# Nanobody substitutions against a Duganella HPt domain protein

The target is an HPt domain-containing protein from unclassified Duganella.

Target sequence: MATPVDPAFHDRLQVLRDKYAASVPERMAAIRDALVLCQGSLIPSHIEQLHHALHSVAGSAGSFGLAPLGDEARRIEQMVRGVLEAGAPWFGIEAAIHTLLQWADKDFGAGKIAAHD

Starting nanobody, numbered sequentially like the target: QVQLVESGGGLVQAGGSLRLSCAASGRTLEDRIIGWFRQAPGKEREFVAVVAWILGMTDYAHSVKGRFTISRDNAKNTVYLQMNSLKPEDTAVYYCAVILSIGVSGVTAYWGQGTQVTVSS

Folding the sequences together gives this model.
């Protein structure tokens, strides 16, 4: 159901959207750092850290108008969950993350956050 | 879908305090944008407070800043509004809302049913 919005509330929400977008490089770095840990040693605690970093983006980005980013993070998160919960192979996850990181770097470096997809 | 239930309203004398609760089911509030709004009889619904936990940011309407505080308990999937130094002008039905998306053409939210707060002089 659509929300009745006065101008002051709309402006406050836009500030939040802008701040989230500005935080995306930091969130991508958290994903990259967690992947590096997994590459050094593929143990449950490292995989959980990677899952947590992906889950955070998957659960939040859509609320701030960045659904394509959130959707891709969720797709990779599900692959990682399969490793943790179902014994699925690690295969393909590193490539998916590298693609996500490259994609986000191009788009957020150019200021076109919502255009990627 | 998410369902929101407000509670904690009631009758209180000016200068008193109340704590409102907004309990969610269906979805976690963990990384959502949560707002509190109020509507007095015959008036439009107005903004009271907003929080974006993922950003560590809160904001308040000027009329309540310094008197109201928003907080949460993730284990209970609940957000609180602590209201201190209440004034008769704070009398209203209070609603919580989960902001689902900030879109180009509008804002999508789920709303609770509201809880009445009445502040007597």
């Amino acid at each position: 159901m659509a929300t009745p919005v006065d101008p002051a509330f709309h402006d406050r929400l836009q500030v939040l959207r802008d701040k989230y977008a500005a935080s995306v490089p930091e969130r991508m770095a958290a994903i990259r750092d967690a992947l590096v840990l997994c590459q050094g040693s593929l143990i449950p605690s490292h995989i959980e850290q990677l899952h947590h970093a992906l889950h955070s983006v998957a659960g939040s980005a859509g609320s701030f108008g960045l659904a394509p980013l959130g959707d891709e993070a969720r797709r990779i998160e599900q692959m990682v969950r399969g490793v943790l919960e179902a014994g699925a192979p690690w295969f393909g996850i590193e490539a998916a993350i590298h693609t996500l990181l490259q994609w986000a770097d191009k788009d957020f470096g150019a200021g076109k956050i919502a255009a990627h997809d | 879908q998410v369902q929101l239930v407000e509670s904690g309203g009631g009758l209180v004398q000016a200068g008193g305090s109340l704590r409102l609760s907004c309990a969610a089911s269906g979805r976690t509030l963990e990384d959502r944008i949560i707002g509190w709004f109020r509507q007095a009889p015959g008036k439009e619904r107005e903004f009271v407070a907003v929080v974006a936990w993922i950003l560590g940011m809160t904001d308040y309407a000027h009329s309540v800043k310094g008197r109201f505080t928003i907080s949460r308990d993730n284990a209970k999937n609940t957000v609180y509004l602590q209201m201190n130094s209440l004034k008769p002008e704070d009398t209203a039905v209070y609603y919580c809302a989960v902001i689902l998306s900030i879109g180009v053409s509008g804002v999508t939210a789920y709303w609770g049913q509201g809880t009445q707060v009445t502040v007597s002089s």

All structures and outcomes here were computed, and none was measured.

## Across the three binding loops

The first mutant changed the binder's methionine 57 to tryptophan and isoleucine 99 to histidine, and it ranked worse than the start. In CDR2, Trp57 traded the target's Leu16 for Tyr20 and Phe64, while His99 in CDR3 added the target's Leu13. The binder shifted, and its Ile54 lost a backbone hydrogen bond to the target's Arg27.

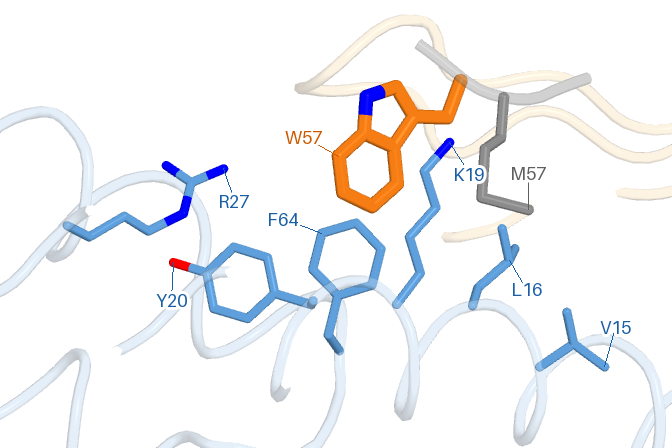
Methionine 57 to tryptophan near the target's Leu16, Lys19 and Tyr20, with the old side chain gray, the new one orange and target residues blue. In every panel, a dashed line is a polar contact in that particular model; a bond that most other predictions lack is treated as absent in the text.

In CDR1, aspartate 31 to leucine with isoleucine 33 to methionine was predicted to be harmful. Leu31 moved from the target's Ser60 to His55, Ser56 and Gly59, and Met33 touched more of the target than isoleucine had. However, Ile54 and Ile102 of the binder lost backbone hydrogen bonds, which may have outweighed the extra packing.

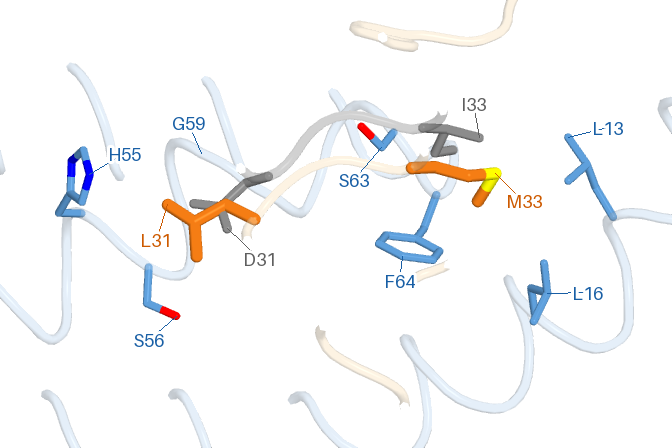
Isoleucine 33 to methionine and aspartate 31 to leucine, with target Leu13, His55 and Phe64.

Predicted binding was weaker with isoleucine 99 to histidine and valine 107 to tyrosine, both in CDR3. Tyr107 gained a backbone bond to the target's Val5 but left Leu13, which His99 picked up. The binder again shifted and lost its bond to Arg27, casting suspicion on the histidine shared with the first mutant.

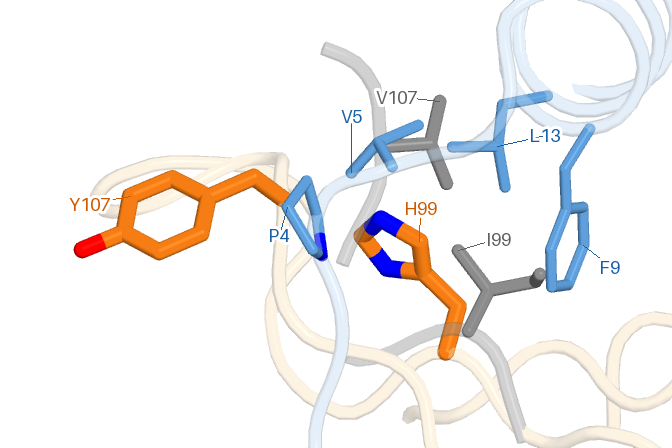
Valine 107 to tyrosine and isoleucine 99 to histidine near target Val5, Phe9 and Leu13, with the old binder overlaid on the new pose.

## CDR2 and CDR3 around the target's Lys19 and Phe64

Leucine 55 to isoleucine with leucine 100 to valine was predicted to be harmless. Ile55, an aliphatic residue of the same size, still lay against the target's Leu16, Lys19, Tyr20 and Phe64, and added a backbone bond to Lys19. Position 100 only grazed the target either way.

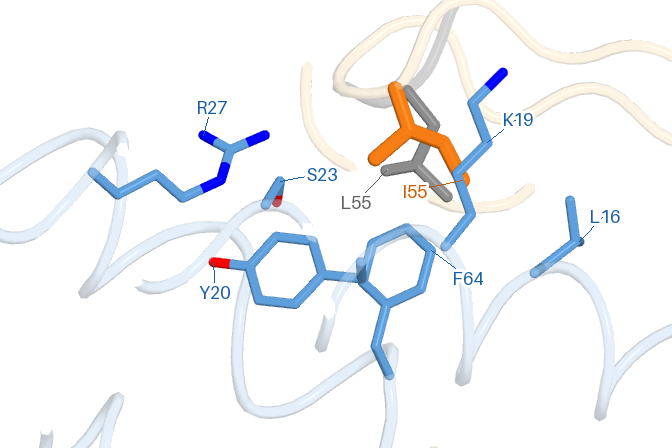
Leucine 55 to isoleucine among target Leu16, Lys19, Tyr20 and Phe64.

Methionine 57 to glutamate, paired with leucine 100 to valine, ranked better and became the current lead. Glu57 kept methionine's packing against the target's Leu16 and Lys19 and added a salt bridge to that lysine. This is the likelier source of the gain, since Val100 remained peripheral, though neither substitution was tested alone.

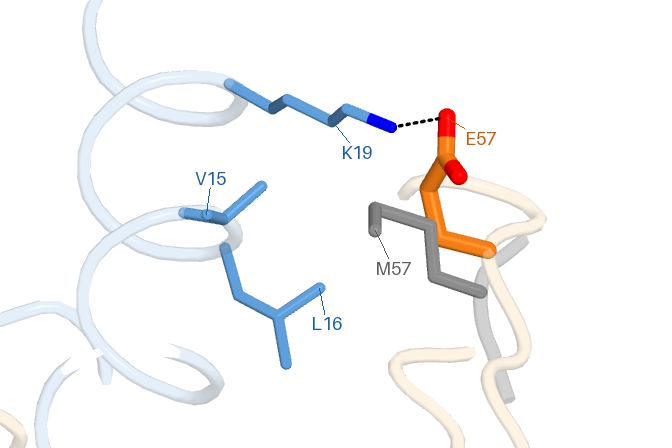
Methionine 57 to glutamate beside target Val15, Leu16 and Lys19.

Isoleucine 33 to valine and isoleucine 102 to serine left predicted binding about the same. Val33 kept the target's Phe64 but lost Ser63. Ser102 gave up packing on the target's Arg17 and Phe64 while hydrogen bonding to the backbone of Ser63 and Gly65, perhaps an even trade.

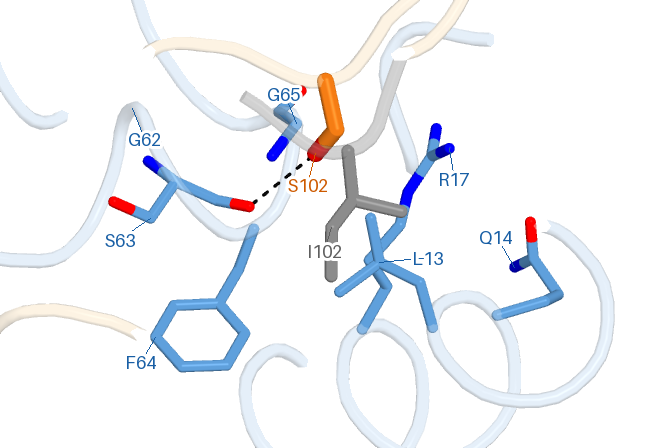
Isoleucine 102 to serine near target Arg17, Ser63 and Gly65.

With leucine 55 to phenylalanine and valine 100 to isoleucine, the binder was predicted to bind far worse. Phe55 touched the same target residues as leucine, and Ile100 stayed marginal. Hydrogen bonds to the target's Gly62 and Val5 disappeared elsewhere. A rigid ring may fit poorly at 55, but the contacts do not explain so large a drop.

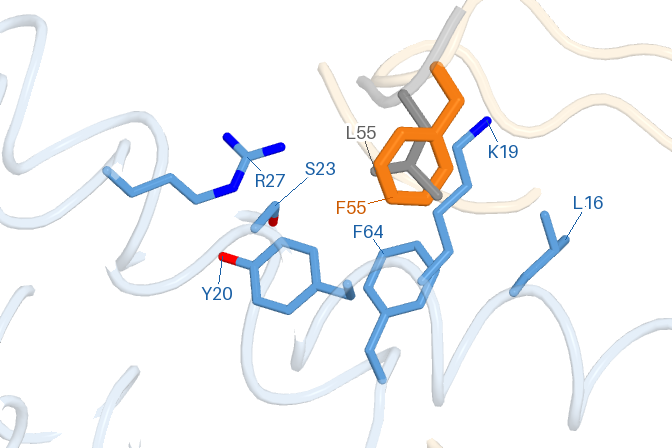
Leucine 55 to phenylalanine among target Leu16, Lys19, Tyr20 and Phe64.

## CDR3 along the target's Leu13 and Arg17

The mutant carrying isoleucine 99 to glycine and serine 101 to isoleucine ranked worse. Ile101 replaced serine's hydrogen bond to the target's Gly62 with packing on Leu13, Arg17, Phe64 and Gly65, while neighboring Ile102 lost Leu13 and Arg17. Position 99 made only faint contact before and after, but glycine may have loosened the loop.

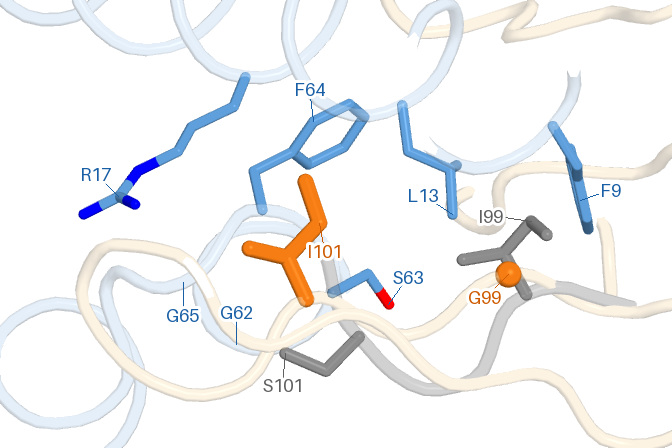
Serine 101 to isoleucine and isoleucine 99 to glycine, with target Phe9, Leu13 and Arg17.

Serine 101 to asparagine plus glycine 103 to alanine made little difference to the ranking. Asn101 bonded to the backbone of the target's Gly65 instead of Gly62, exchanging one polar contact for another. Ala103 gained a backbone bond to the target's Arg17, which glycine had only brushed.

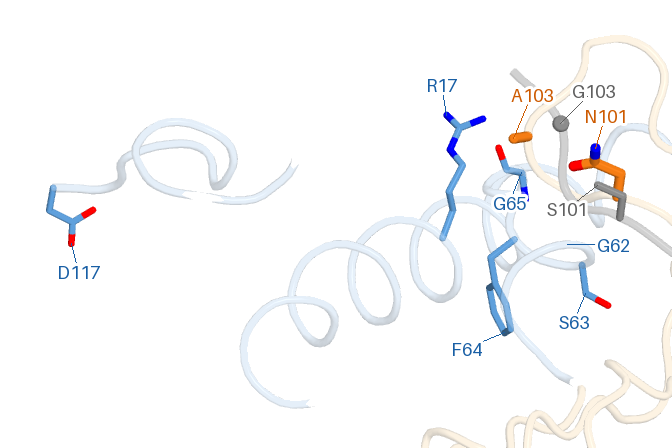
Serine 101 to asparagine and glycine 103 to alanine near target Arg17, Gly62 and Gly65.

Predicted binding was also about unchanged with serine 105 to isoleucine and valine 107 to serine. Position 105 stayed at the fringe. Ser107 gave up packing on the target's Val5 and Leu13 for hydrogen bonds to His10, suggesting that this spot can accept a small polar residue.

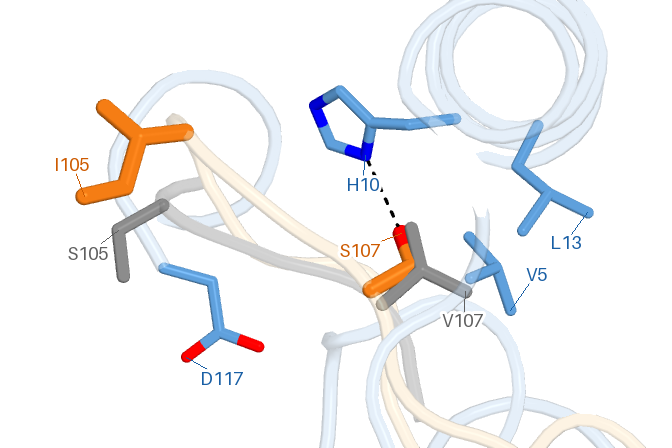
Valine 107 to serine and serine 105 to isoleucine near target Val5, His10 and Leu13.

Serine 101 to valine with valine 107 to serine was predicted to be helpful, and this mutant became the current lead. Val101 took over the target's Leu13, Arg17 and a backbone bond to Ser63 from Ile102, and also touched Phe64 and Gly65. Ser107 now bonded to the target's Thr3. Ile101 had made the same contacts in a poorer mutant, so either valine's smaller size or the accompanying substitutions may have mattered.

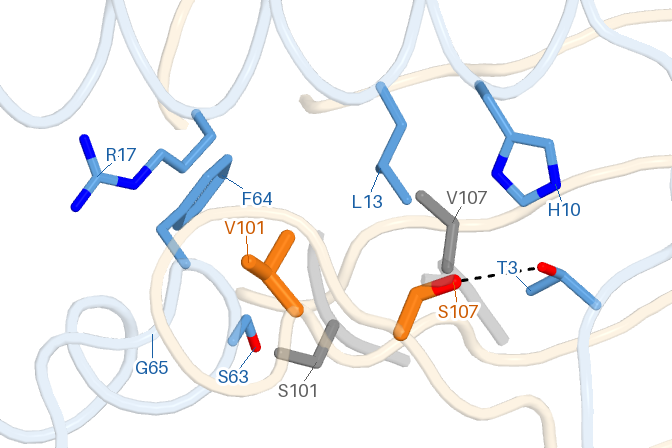
Serine 101 to valine and valine 107 to serine, with target Thr3, Leu13, Arg17 and Phe64.

## CDR2 along the target's Leu16 and Tyr20

Leucine 55 to glycine together with serine 107 to asparagine ranked far worse. The binder could not be placed reliably, so its new contacts are unknown. Glycine removed the side chain that had sat among the target's Leu16, Lys19, Tyr20 and Phe64, plausibly a greater loss than disturbing Ser107's bond to Thr3.

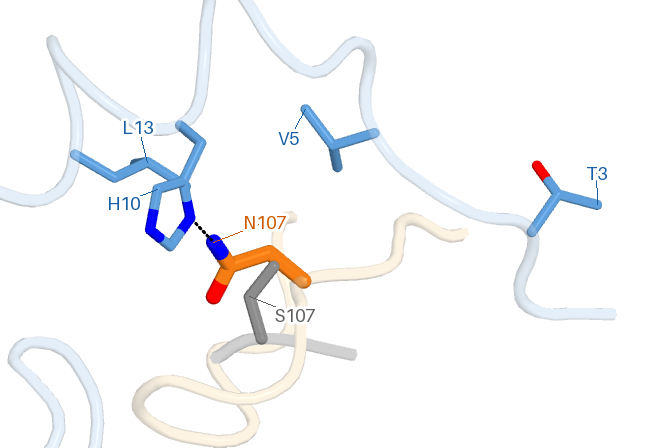
Serine 107 to asparagine, with target Thr3, Val5, His10 and Leu13.

Arginine 32 to serine and glutamate 57 to tyrosine were jointly predicted to be harmless. Position 32 hardly met the target in either form. Tyr57 lost the salt bridge but lay against the target's Val15, Leu16 and Lys19, so packing can apparently stand in for charge here.

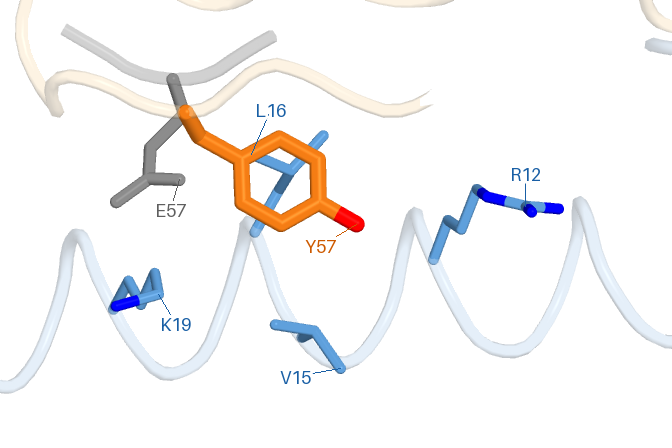
Glutamate 57 to tyrosine beside target Val15, Leu16 and Lys19.

Predicted binding was far weaker after isoleucine 54 to leucine and leucine 55 to tyrosine. Leu54 lost the target's Ser60 and Phe64 and the backbone bond to Arg27. Tyr55 hydrogen bonded to Arg27 but left Leu16 and Lys19. One new polar contact seems a poor exchange for that much packing.

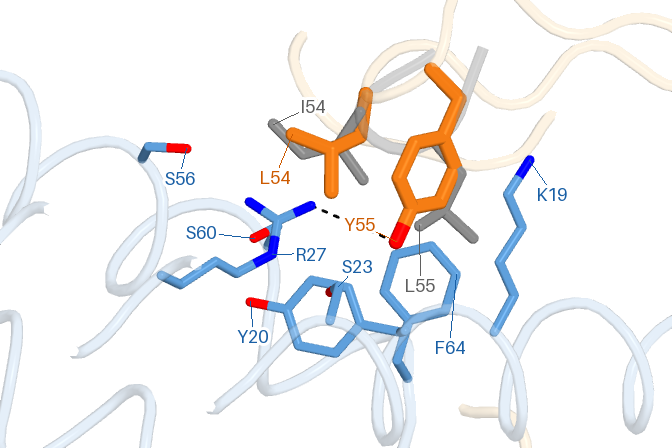
Leucine 55 to tyrosine and isoleucine 54 to leucine, with target Tyr20, Arg27 and Phe64.

## CDR1 at the target's His55 to Ser60

Aspartate 31 to phenylalanine with tryptophan 53 to serine was predicted to bind better and became the current lead. Phe31 kept aspartate's contacts with the target's Gly59, Ser60 and Ser63 and extended to His55 and Ser56. Small residues like these leave a shallow surface that a flat ring can cover. Position 53, in CDR2, had no consistent target contact before or after.

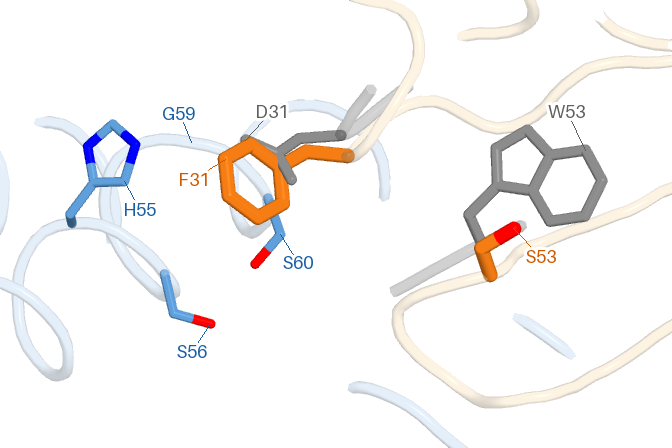
Aspartate 31 to phenylalanine and tryptophan 53 to serine, with target His55, Ser56, Gly59 and Ser60.

Returning phenylalanine 31 to aspartate, alongside valine 104 to alanine, ranked worse. Asp31 retained only the target's Ser60, while position 104 in CDR3 remained a glancing contact. This supports a role for the ring without fully isolating it.

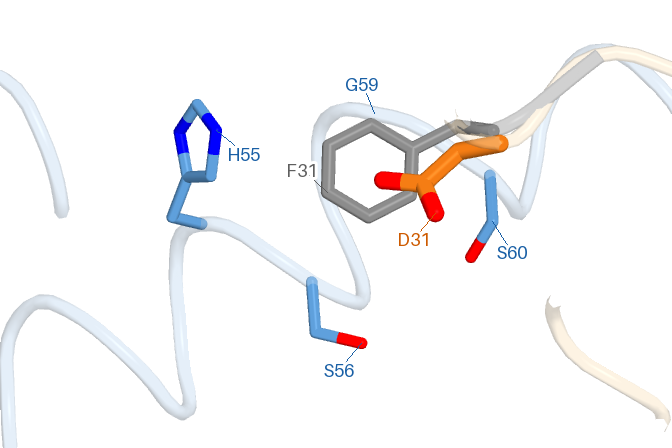
Phenylalanine 31 to aspartate beside target His55, Ser56, Gly59 and Ser60.

Phenylalanine 31 to serine with leucine 55 to tyrosine was predicted to be very harmful. No dependable binding pose emerged, leaving no contacts to compare. The pair removed the ring over the target's His55 to Ser60 and the leucine against Leu16 and Tyr20, and either loss could have contributed.

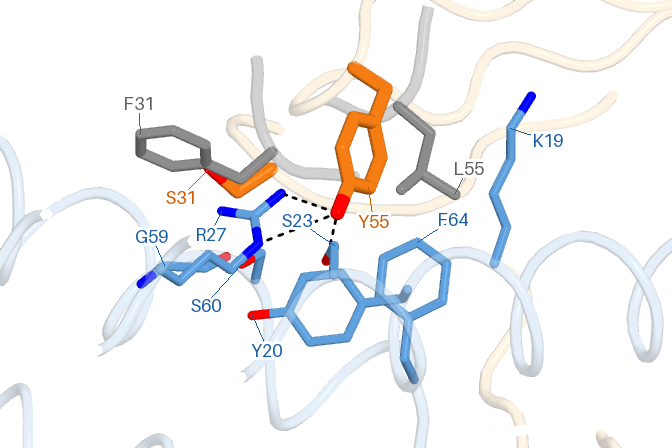
Leucine 55 to tyrosine and phenylalanine 31 to serine, with target Tyr20, Gly59, Ser60 and Phe64.

## What this target wants

The best design carried Phe31, Ser53, Glu57, Val100, Val101 and Ser107. It ranked far better than the start, with a confidently predicted interface.

Final sequence: QVQLVESGGGLVQAGGSLRLSCAASGRTLEFRIIGWFRQAPGKEREFVAVVASILGETDYAHSVKGRFTISRDNAKNTVYLQMNSLKPEDTAVYYCAVIVVIGVSGSTAYWGQGTQVTVSS

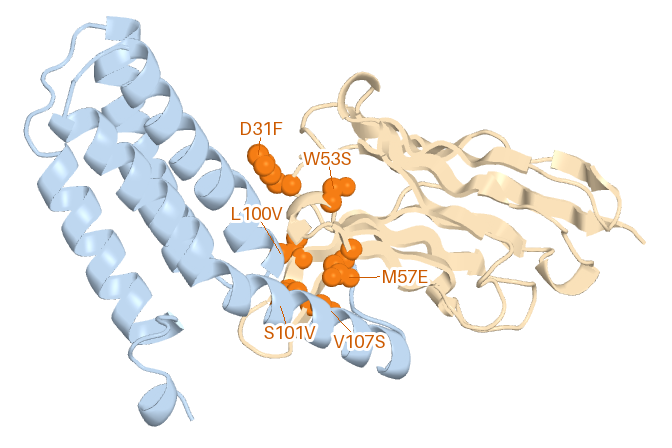
The final complex, with the target pale blue, the binder pale orange and side chains that differ from the start as orange spheres.

The predictions favor branched aliphatic side chains in CDR2: Ile54 and leucine or isoleucine at 55, against the target's Tyr20 and Phe64. Beside the target's Lys19, position 57 suits glutamate or tyrosine. They also favor phenylalanine at 31 over the target's His55 to Ser60, and valine at 101 against Leu13 and Arg17, paired with serine at 107. In the best design, the binder's Phe37, Phe47 and Ile99 surrounded the target's Phe9, and its Asp59 formed a salt bridge with Arg12.

The predictions argue most strongly against aromatics or glycine at 55, and also against histidine or glycine at 99. Every mutant carrying one ranked lower, although each had a second substitution too.